A glutamine on one of the target's helices lay where two loops of the nanobody converged, offering an amide for hydrogen bonding between a hydrophobic patch and acidic side chains. The target was a VapC family toxin of a type II toxin-antitoxin system from Oscillospiraceae. All structures and binding outcomes here were computed predictions, untested by experiment.

Target sequence: MKKVVFDTNVILNAAMGRDGSEMAQQLIQSVVDGEIAGTVTANSITDIHYIVKKRAGDEKARMVVYNVLALFDIAPVDGDACSMALNTDMSDYEDAVLAVCAAREGADYIATNDEGLIKAKGSPVTALRPGDVMKAIVDR

Starting nanobody sequence: DVQLVESGGGLVQPGGSLRLSCAASESNLRILSIAWYRQGPGEQRELVAVIRIFDVTNYADSVKGRFTISRDNAKNMVYLLMSNLRPEDTAVYYCNRHRGGPWGQGTQVTVSS

The predicted pose of the binder on its target:
């Protein structure tokens, strides 16, 4: 079973119905169906709550977080992850923290719409757009 | 896996309203993708509406603006509220998991004068 770490923007696209929403929903459906294992980092949960609350209110934010916690494994973000991220060749520290956490979880892919993360040099885990992740898990 | 049982069909006049119910077994209904399908006389079964994780909904063009899918996770229920019904909405309606699961008996909706 393939393991995929979901960047915050993929969850938000699925929940808010904007750019990338259909591909994000299809990839999340693969987690719902048990075809892949989905993981979200702990700090992404707080970011999701904050952004959804700001855009759509408390009730929506709580519902989205409940659904994420019900479906996804939650990866810790601890001091070791923060230290390891500084030792990558990645230029964006936040992306480096995500990538290190994904590597520790044994993720096969990071699903993201962030071009910087997709093209990042030195990432320990391949980052792909949701549609490209779906192609990769089907091809093998 | 989750069992789904349809109810609430009946005979209704054009322009009328009807609410279909889909009772789910106890499960993680809040994260499942549940869809309503329909099959008219001599026709193939077609997707009518789907509700996905985060309560994101999608509709067939033929029912947009008239039908509303919703769910009540506390009651393990999915609903299809049908308004402004037309004779062409006459069909057996089924609820199922989006992308699979066994079909139930369905519930007949007949729109006729």
């Amino acid at each position: 079973m393939k393991k995929v770490v979901f960047d915050t923007n993929v969850i938000l696209n699925a929940a808010m119905g904007r750019d990338g929403s259909e591909m994000a929903q299809q990839l999340i459906q693969s987690v719902v169906d048990g075809e892949i294992a989905g993981t979200v980092t702990a700090n992404s949960i707080t970011d999701i709550h904050y952004i959804v609350k700001k855009r759509a209110g408390d009730e929506k934010a709580r519902m989205v977080v409940y659904n994420v916690l019900a479906l996804f494994d939650i990866a810790p973000v601890d001091g070791d992850a923060c230290s390891m991220a500084l030792n990558t060749d990645m230029s964006d520290y936040e992306d480096a923290v995500l990538a290190v956490c994904a590597a520790r979880e044994g993720a096969d892919y990071i699903a993201t719409n962030d071009e910087g993360l997709i093209k990042a040099k030195g990432s320990p885990v391949t980052a792909l757009r949701p549609g490209d992740v779906m192609k990769a898990i089907v091809d093998r | 896996d989750v069992q789904l049982v349809e109810s609430g069909g009946g005979l209704v006049q054009p322009g009328g309203s009807l609410r279909l119910s889909c009772a789910a077994s106890e499960s993680n209904l809040r994260i499942l993708s549940i869809a309503w399908y329909r099959q008219g006389p001599g026709e193939q079964r077609e997707l009518v509406a789907v509700i996905r994780i985060f309560d994101v909904t999608n509709y067939a063009d033929s029912v947009k603006g008239r039908f509303t899918i919703s769910r009540d996770n506390a009651k393990n229920m999915v609903y299809l509220l049908m308004s402004n019904l037309r004779p062409e909405d006459t069909a057996v309606y089924y609820c199922n998991r989006h992308r699979g699961g066994p079909w139930g008996q369905g519930t007949q909706v007949t729109v006729s004068s």

Numbering ran sequentially along each chain, with no antibody scheme. In the starting design, which served as the first lead, Phe54 of CDR2 nestled among target Ile11, Ala14, Ala15, Val64, Asn67 and Val68 and made a backbone hydrogen bond to target Lys60. Binder Ser33 and Arg99 met the glutamine, Gln29, while binder Arg52 and Arg97 formed salt bridges with target Glu22 and Asp33, respectively.

The first candidate carried leucine in place of Ile31, asparagine in place of Arg52 and isoleucine in place of Val56. It was predicted to impair binding, and no reliable pose emerged. Ile31 in CDR1 had rested on target Leu71, while Val56 in CDR2 had only grazed the surface. Neutral asparagine could not keep the salt bridge to target Glu22, a possible cost that was not isolated.

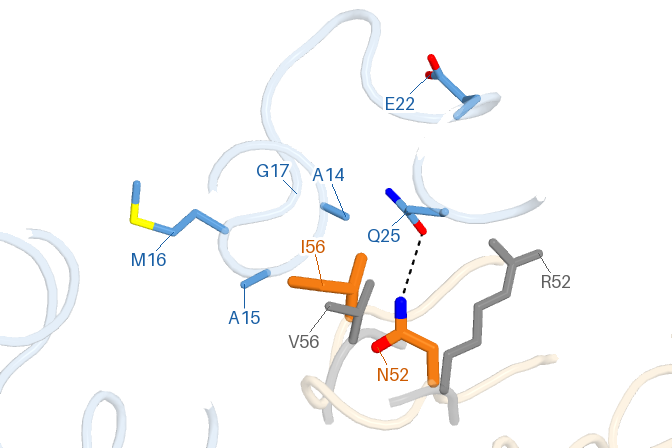
Isoleucine in place of Val56 and asparagine in place of Arg52 near target Ala15, Glu22 and Gln25, with old side chains gray, new ones orange and target residues blue. The close-ups each come from a single predicted structure, whose polar contacts are dashed; some don't hold up in repeat predictions, and the text doesn't count them.

With threonine in place of Ser33, methionine in place of Ile53 and lysine in place of Phe54, the predicted effect was strongly negative. Ser33 had hydrogen-bonded to target Gln29, and Ile53 had lain against target Ile28, Asn67 and Leu71. The new contacts were uncertain, although burying a charged lysine in the hydrophobic patch was plausibly expensive.

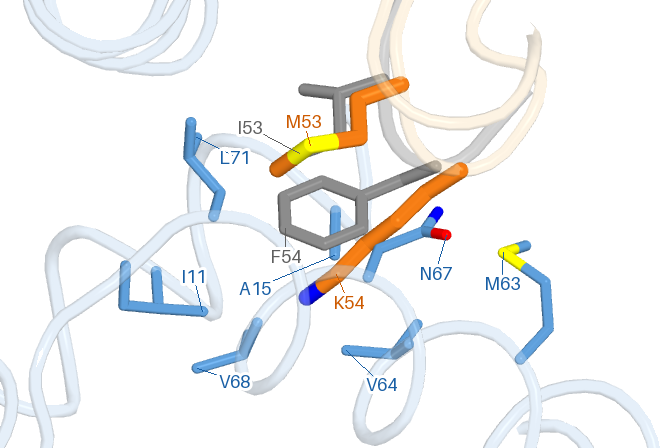
Lysine in place of Phe54 and methionine in place of Ile53, overlaid on the earlier pose near target Ile11, Val64 and Leu71.

Methionine in place of Leu32, lysine in place of Arg52 and leucine in place of Phe54 were predicted to impair binding greatly. The nanobody could not be placed with confidence. Leu32 had merely brushed target Val32, so the altered reach toward target Glu22 and the missing aromatic ring seemed likelier causes, even though charge and hydrophobic character were conserved.

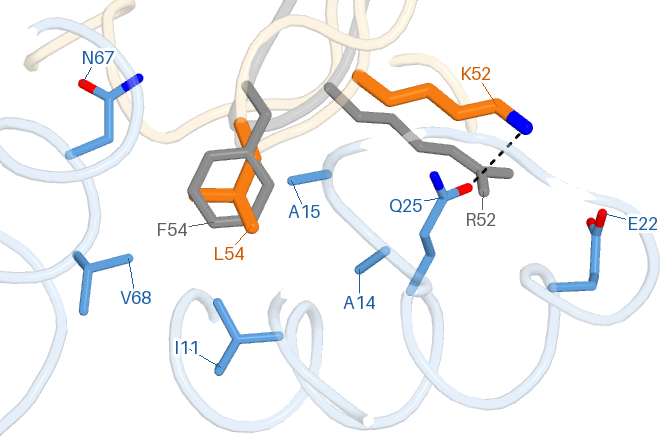
Leucine in place of Phe54 and lysine in place of Arg52, with target Ile11, Ala15, Glu22 and Val68.

Next came histidine in place of Arg52 and tyrosine in place of His98, with a large negative predicted effect and no dependable pose. Histidine probably gave up the salt bridge to target Glu22. His98 had no lasting target contact, but a larger ring there might have reshaped CDR3, so neither mutation could be blamed alone.

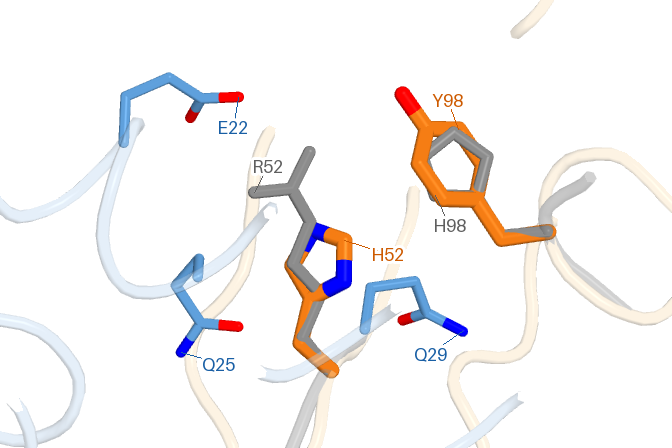
Histidine in place of Arg52 and tyrosine in place of His98, overlaid on the earlier pose near target Glu22, Gln25 and Gln29.

Asparagine in place of Ile31, phenylalanine in place of Ile53 and valine in place of Phe54 left predicted binding about the same. Position 31 traded packing on target Leu71 for a hydrogen bond to target Asn67 and a backbone bond to target Gln29. Phe53 covered target Ile28 and Leu71, while the smaller Val54 stayed in the patch but lost target Ile11, Ala14 and Val68. Gains along CDR1, including closer contact between Ser33 and the glutamine, may have offset that loss. The starting design remained the current lead.

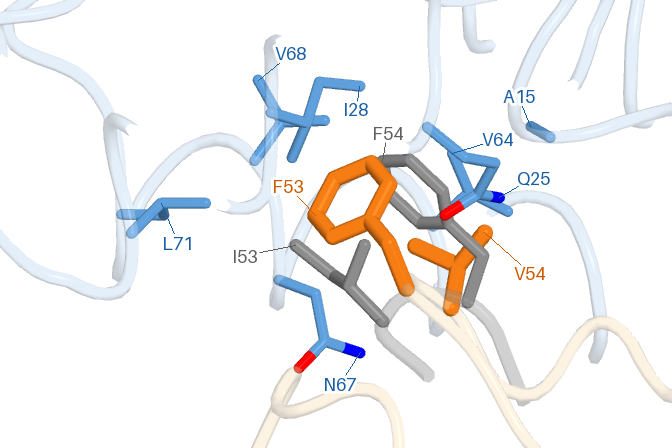
Valine in place of Phe54 and phenylalanine in place of Ile53, with target Ala15, Ile28, Val64 and Leu71.

A candidate with arginine in place of Ile31 and leucine in place of Phe54 was predicted to impair binding severely. Its pose was unresolved. A charge beside target Leu71 and a smaller side chain in the hydrophobic patch could each have weakened nonpolar packing.

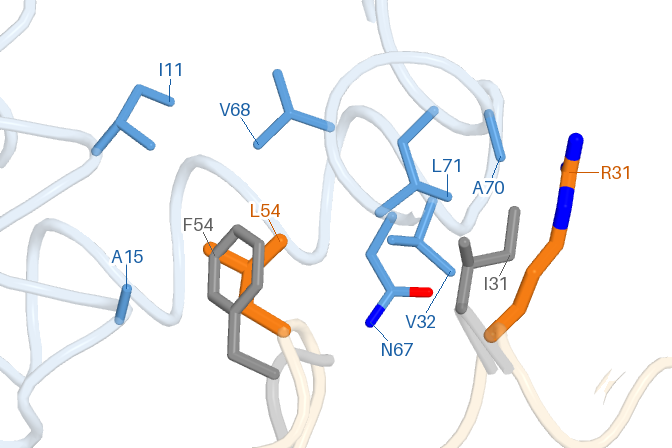
Leucine in place of Phe54 and arginine in place of Ile31, with target Ile11, Val32, Asn67 and Leu71.

For tyrosine in place of Ser33 and serine in place of Phe54, the predicted effect was sharply negative. No trustworthy complex emerged. Tyrosine may have crowded target Gln29, where serine had fitted, while a small hydroxyl group at position 54 offered little to the target's aliphatic side chains.

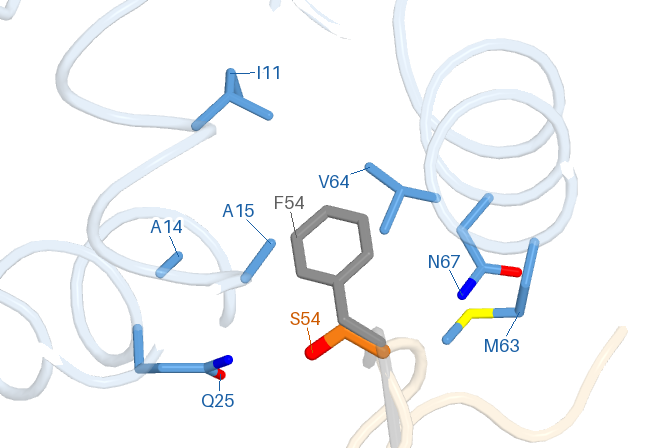
Serine in place of Phe54, overlaid on the earlier pose near target Ile11, Ala14, Ala15 and Val64.

Tyrosine in place of Ile31 and lysine in place of Leu32 were predicted to improve binding. Tyr31 kept the contact with target Leu71, extended across target Val32 and Asn67, and made a backbone hydrogen bond to target Gln29. Lys32 only skimmed the target, forming no salt bridge with its Asp33. Binder Ser33 added packing and a backbone bond to the glutamine, and Phe54 reached target Met63. The broad ring appeared to suit this surface, though the two mutations were not separated. Both were carried forward in the current lead.

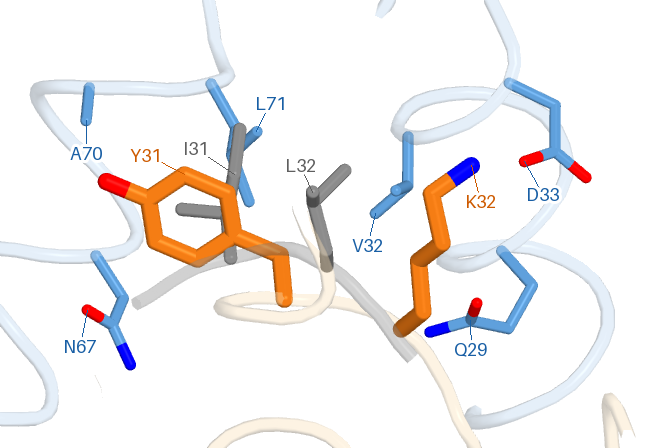
Tyrosine in place of Ile31 and lysine in place of Leu32, with target Gln29, Val32, Asp33, Asn67 and Leu71.

On that background, leucine in place of Arg52, histidine in place of Val56 and glutamine in place of Arg97 had a strongly negative predicted effect. The binding geometry became uncertain. The positive partners of target Glu22 and Asp33 disappeared together, and a polar ring replaced the valine that now rested against target Ala15.

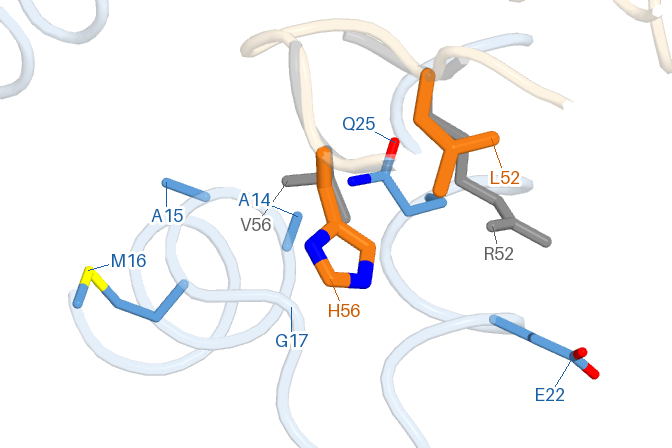
Histidine in place of Val56 and leucine in place of Arg52, with target Ala15, Gly17, Glu22 and Gln25.

With leucine in place of Arg30, histidine in place of Arg52 and methionine in place of Asp55, the predicted effect was positive. Position 30 had no steady target contact before or after. His52 still leaned on target Gln25 but lacked the bridge to target Glu22, which was therefore dispensable here. Where Asp55 had scarcely reached target Lys60 and Met63, Met55 packed against the latter, plausibly a better match for a nonpolar neighbour. No single mutation could be credited, and all three entered the current lead.

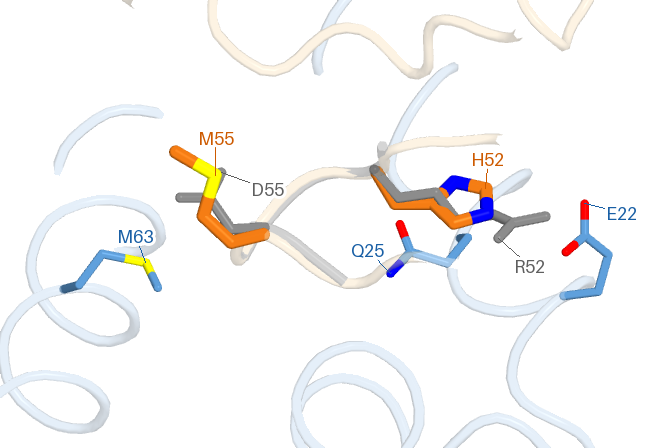
Histidine in place of Arg52 and methionine in place of Asp55, with target Glu22, Gln25 and Met63.

Leucine in place of Phe54 and isoleucine in place of Met55 were predicted to impair binding heavily, leaving no credible pose. Both side chains remained hydrophobic, which suggested that shape mattered: branched residues might not have reproduced the ring's fit in the patch or methionine's flexible reach to target Met63.

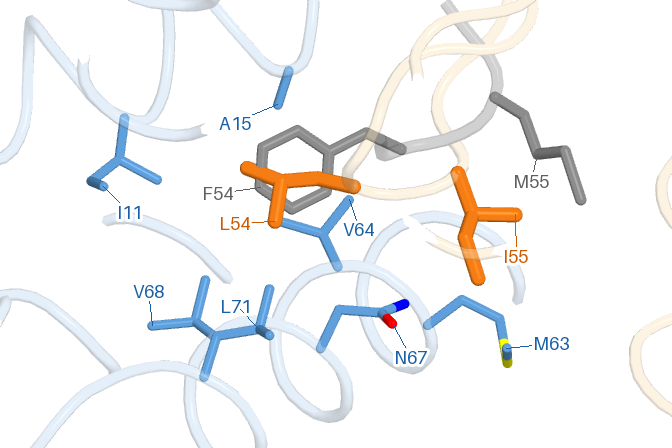
Leucine in place of Phe54 and isoleucine in place of Met55, with target Ile11, Met63, Val64 and Val68.

Tyrosine in place of His52 and aspartate in place of Asn58 produced a large negative predicted effect. Tyr52 still touched target Gln25, position 58 stayed out of steady contact, and Val56 gained target Gly17. However, target Gln29 lost its backbone bond with Tyr31, its packing with Ser33 and its hydrogen bond with Arg97. Changes in CDR2 thus seemed to loosen the other two loops' hold on the glutamine.

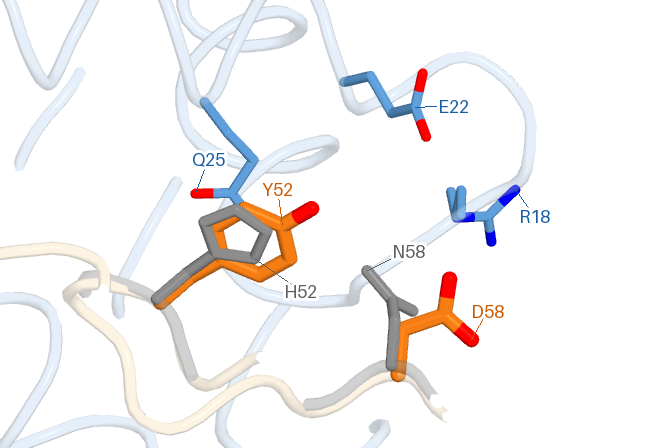
Tyrosine in place of His52 and aspartate in place of Asn58, with target Arg18, Glu22 and Gln25.

The next candidate combined isoleucine in place of Val56, tyrosine in place of Asn58 and serine in place of Arg97, and was predicted to impair binding greatly. Its contacts could not be assigned reliably. Serine lacked the charge and length with which arginine had engaged target Asp33 and Gln29, though extra bulk near target Ala15 may also have contributed.

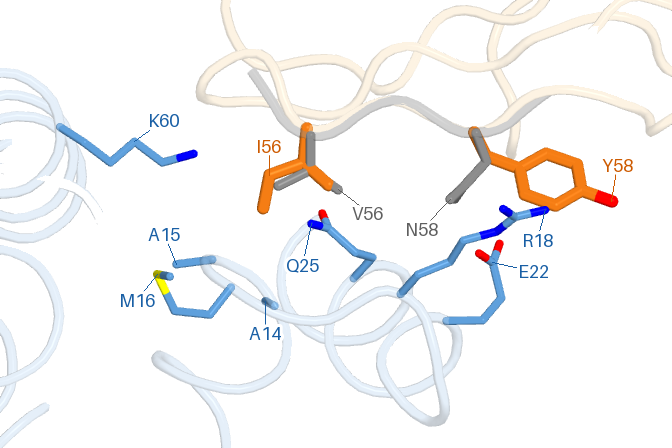
Isoleucine in place of Val56 and tyrosine in place of Asn58, overlaid on the earlier pose near target Ala15, Arg18 and Glu22.

The predicted effect of alanine in place of Phe54 and methionine in place of Asn58 was severely negative, with no convincing pose. Asn58 had made no regular target contact, so the simplest inference was that alanine's methyl group left the hydrophobic patch largely unfilled.

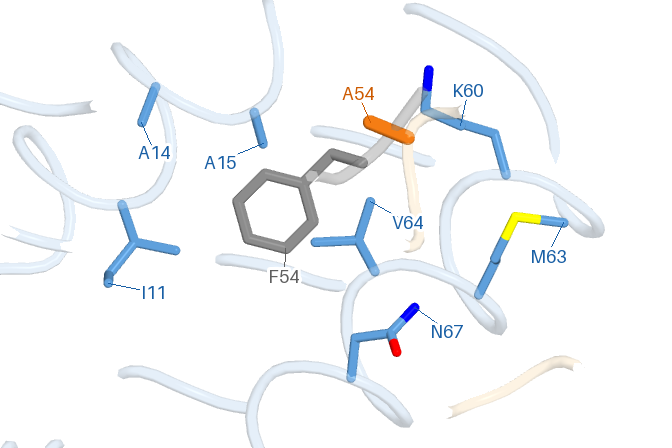
Alanine in place of Phe54, with target Ile11, Ala14, Ala15, Val64 and Asn67.

Histidine in place of Lys32, arginine in place of Ser33 and tryptophan in place of Tyr59 were predicted to impair binding sharply. His32 gained packing on target Val32, and position 59 remained outside the interface. Arg33 kept only the backbone bond to target Gln29, while Tyr31 and Arg97 lost their hydrogen bonds to it. A long side chain at position 33 probably disturbed this cluster.

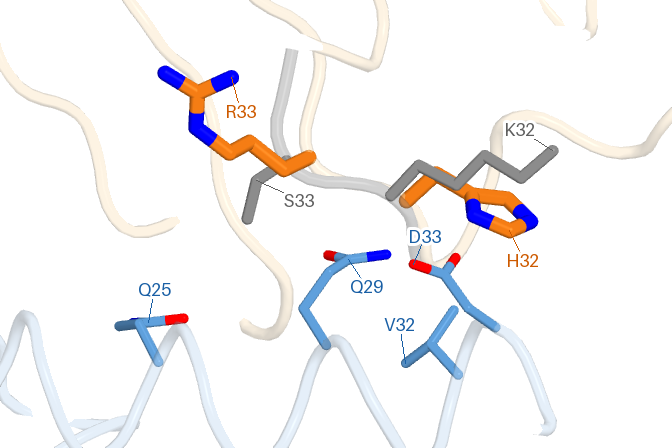
Histidine in place of Lys32 and arginine in place of Ser33, with target Gln25, Gln29, Val32 and Asp33.

For asparagine in place of His52 and serine in place of Asn58, the predicted effect was strongly negative, and the pose was doubtful. Asparagine may have covered target Gln25 less well than the histidine ring. Any effect of position 58 was unexplained by the contacts.

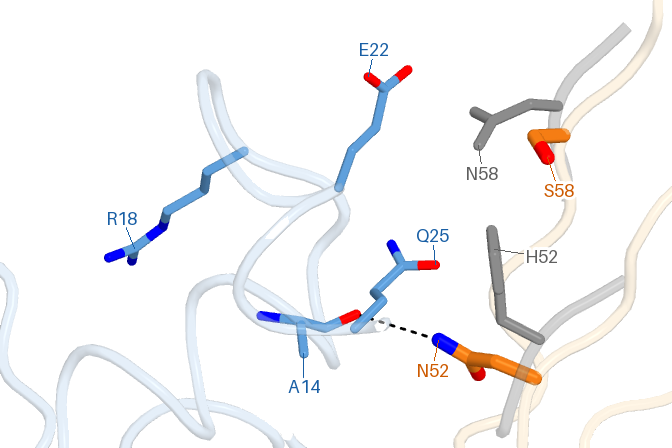
Asparagine in place of His52 and serine in place of Asn58, with target Ala14, Arg18, Glu22 and Gln25.

Tryptophan in place of Lys32, tyrosine in place of Phe54 and tyrosine in place of Arg99 were predicted to impair binding greatly. No secure placement was found. In the current lead, Arg99 had formed salt bridges with target Asp33 and Glu35, which tyrosine could not supply. An added hydroxyl in the hydrophobic patch and more bulk in CDR1 were other possible costs.

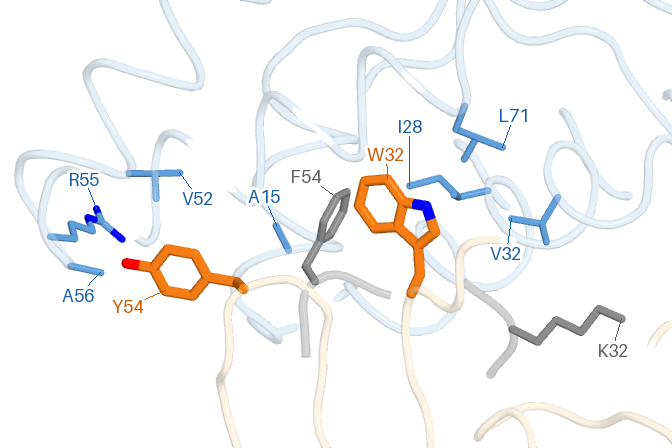
Tyrosine in place of Phe54 and tryptophan in place of Lys32, with target Ala15, Ile28, Val32 and Leu71.

Threonine in place of Ser33, phenylalanine in place of Val56 and asparagine in place of Arg99 had a large negative predicted effect, and the complex was poorly defined. Asparagine removed the charge facing target Asp33 and Glu35, while the larger residues at positions 33 and 56 may have crowded target Gln29 and Ala15.

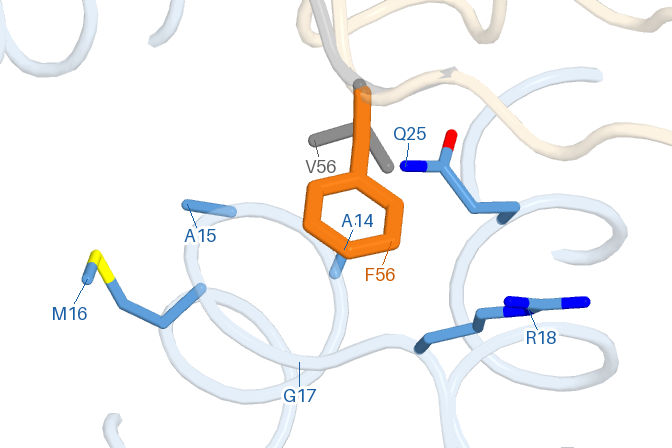
Phenylalanine in place of Val56, overlaid on the earlier pose near target Ala14, Ala15, Gly17 and Gln25.

The best design overall was the tenth candidate, carrying Leu30, Tyr31, Lys32, His52 and Met55. It was predicted to bind far better than the start, with moderate confidence in the modelled interface.

Final nanobody sequence: DVQLVESGGGLVQPGGSLRLSCAASESNLLYKSIAWYRQGPGEQRELVAVIHIFMVTNYADSVKGRFTISRDNAKNMVYLLMSNLRPEDTAVYYCNRHRGGPWGQGTQVTVSS

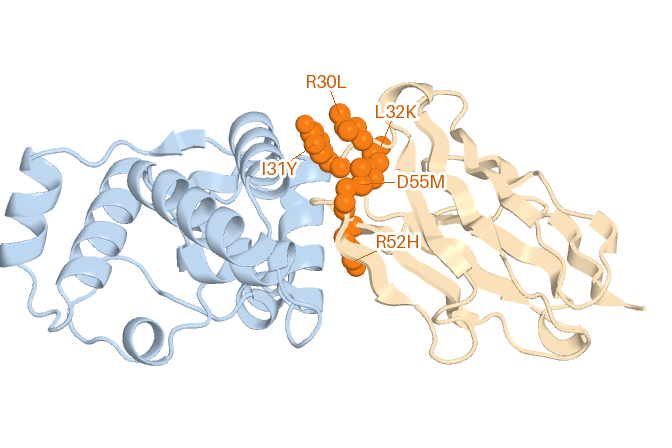
The whole final complex, with the target pale blue, the binder pale orange and side chains that differ from the start as orange spheres.

The predictions favored a binder that covered the hydrophobic patch while holding target Gln29 from two loops. In CDR2, that meant phenylalanine at 54, flanked by nonpolar Ile53, Met55 and Val56 against target Ile28, Met63 and Ala15, respectively, with histidine at 52 on target Gln25. In CDR1, it meant a broad aromatic at 31 and a small hydrogen-bonding serine at 33. In CDR3, it meant arginines at 97 and 99, long enough to touch the glutamine and charged to complement target Asp33 and Glu35.

The predictions disfavored candidates that enlarged Ser33 or Val56, removed either CDR3 arginine, or put asparagine, leucine or tyrosine at binder position 52. Replacing Phe54 was tolerated only when valine arrived together with Asn31 and Phe53. Because mutations always came in groups, these preferences remained inferences, but they pointed toward keeping that ring in the patch and leaving the hydrogen bonds around target Gln29 undisturbed.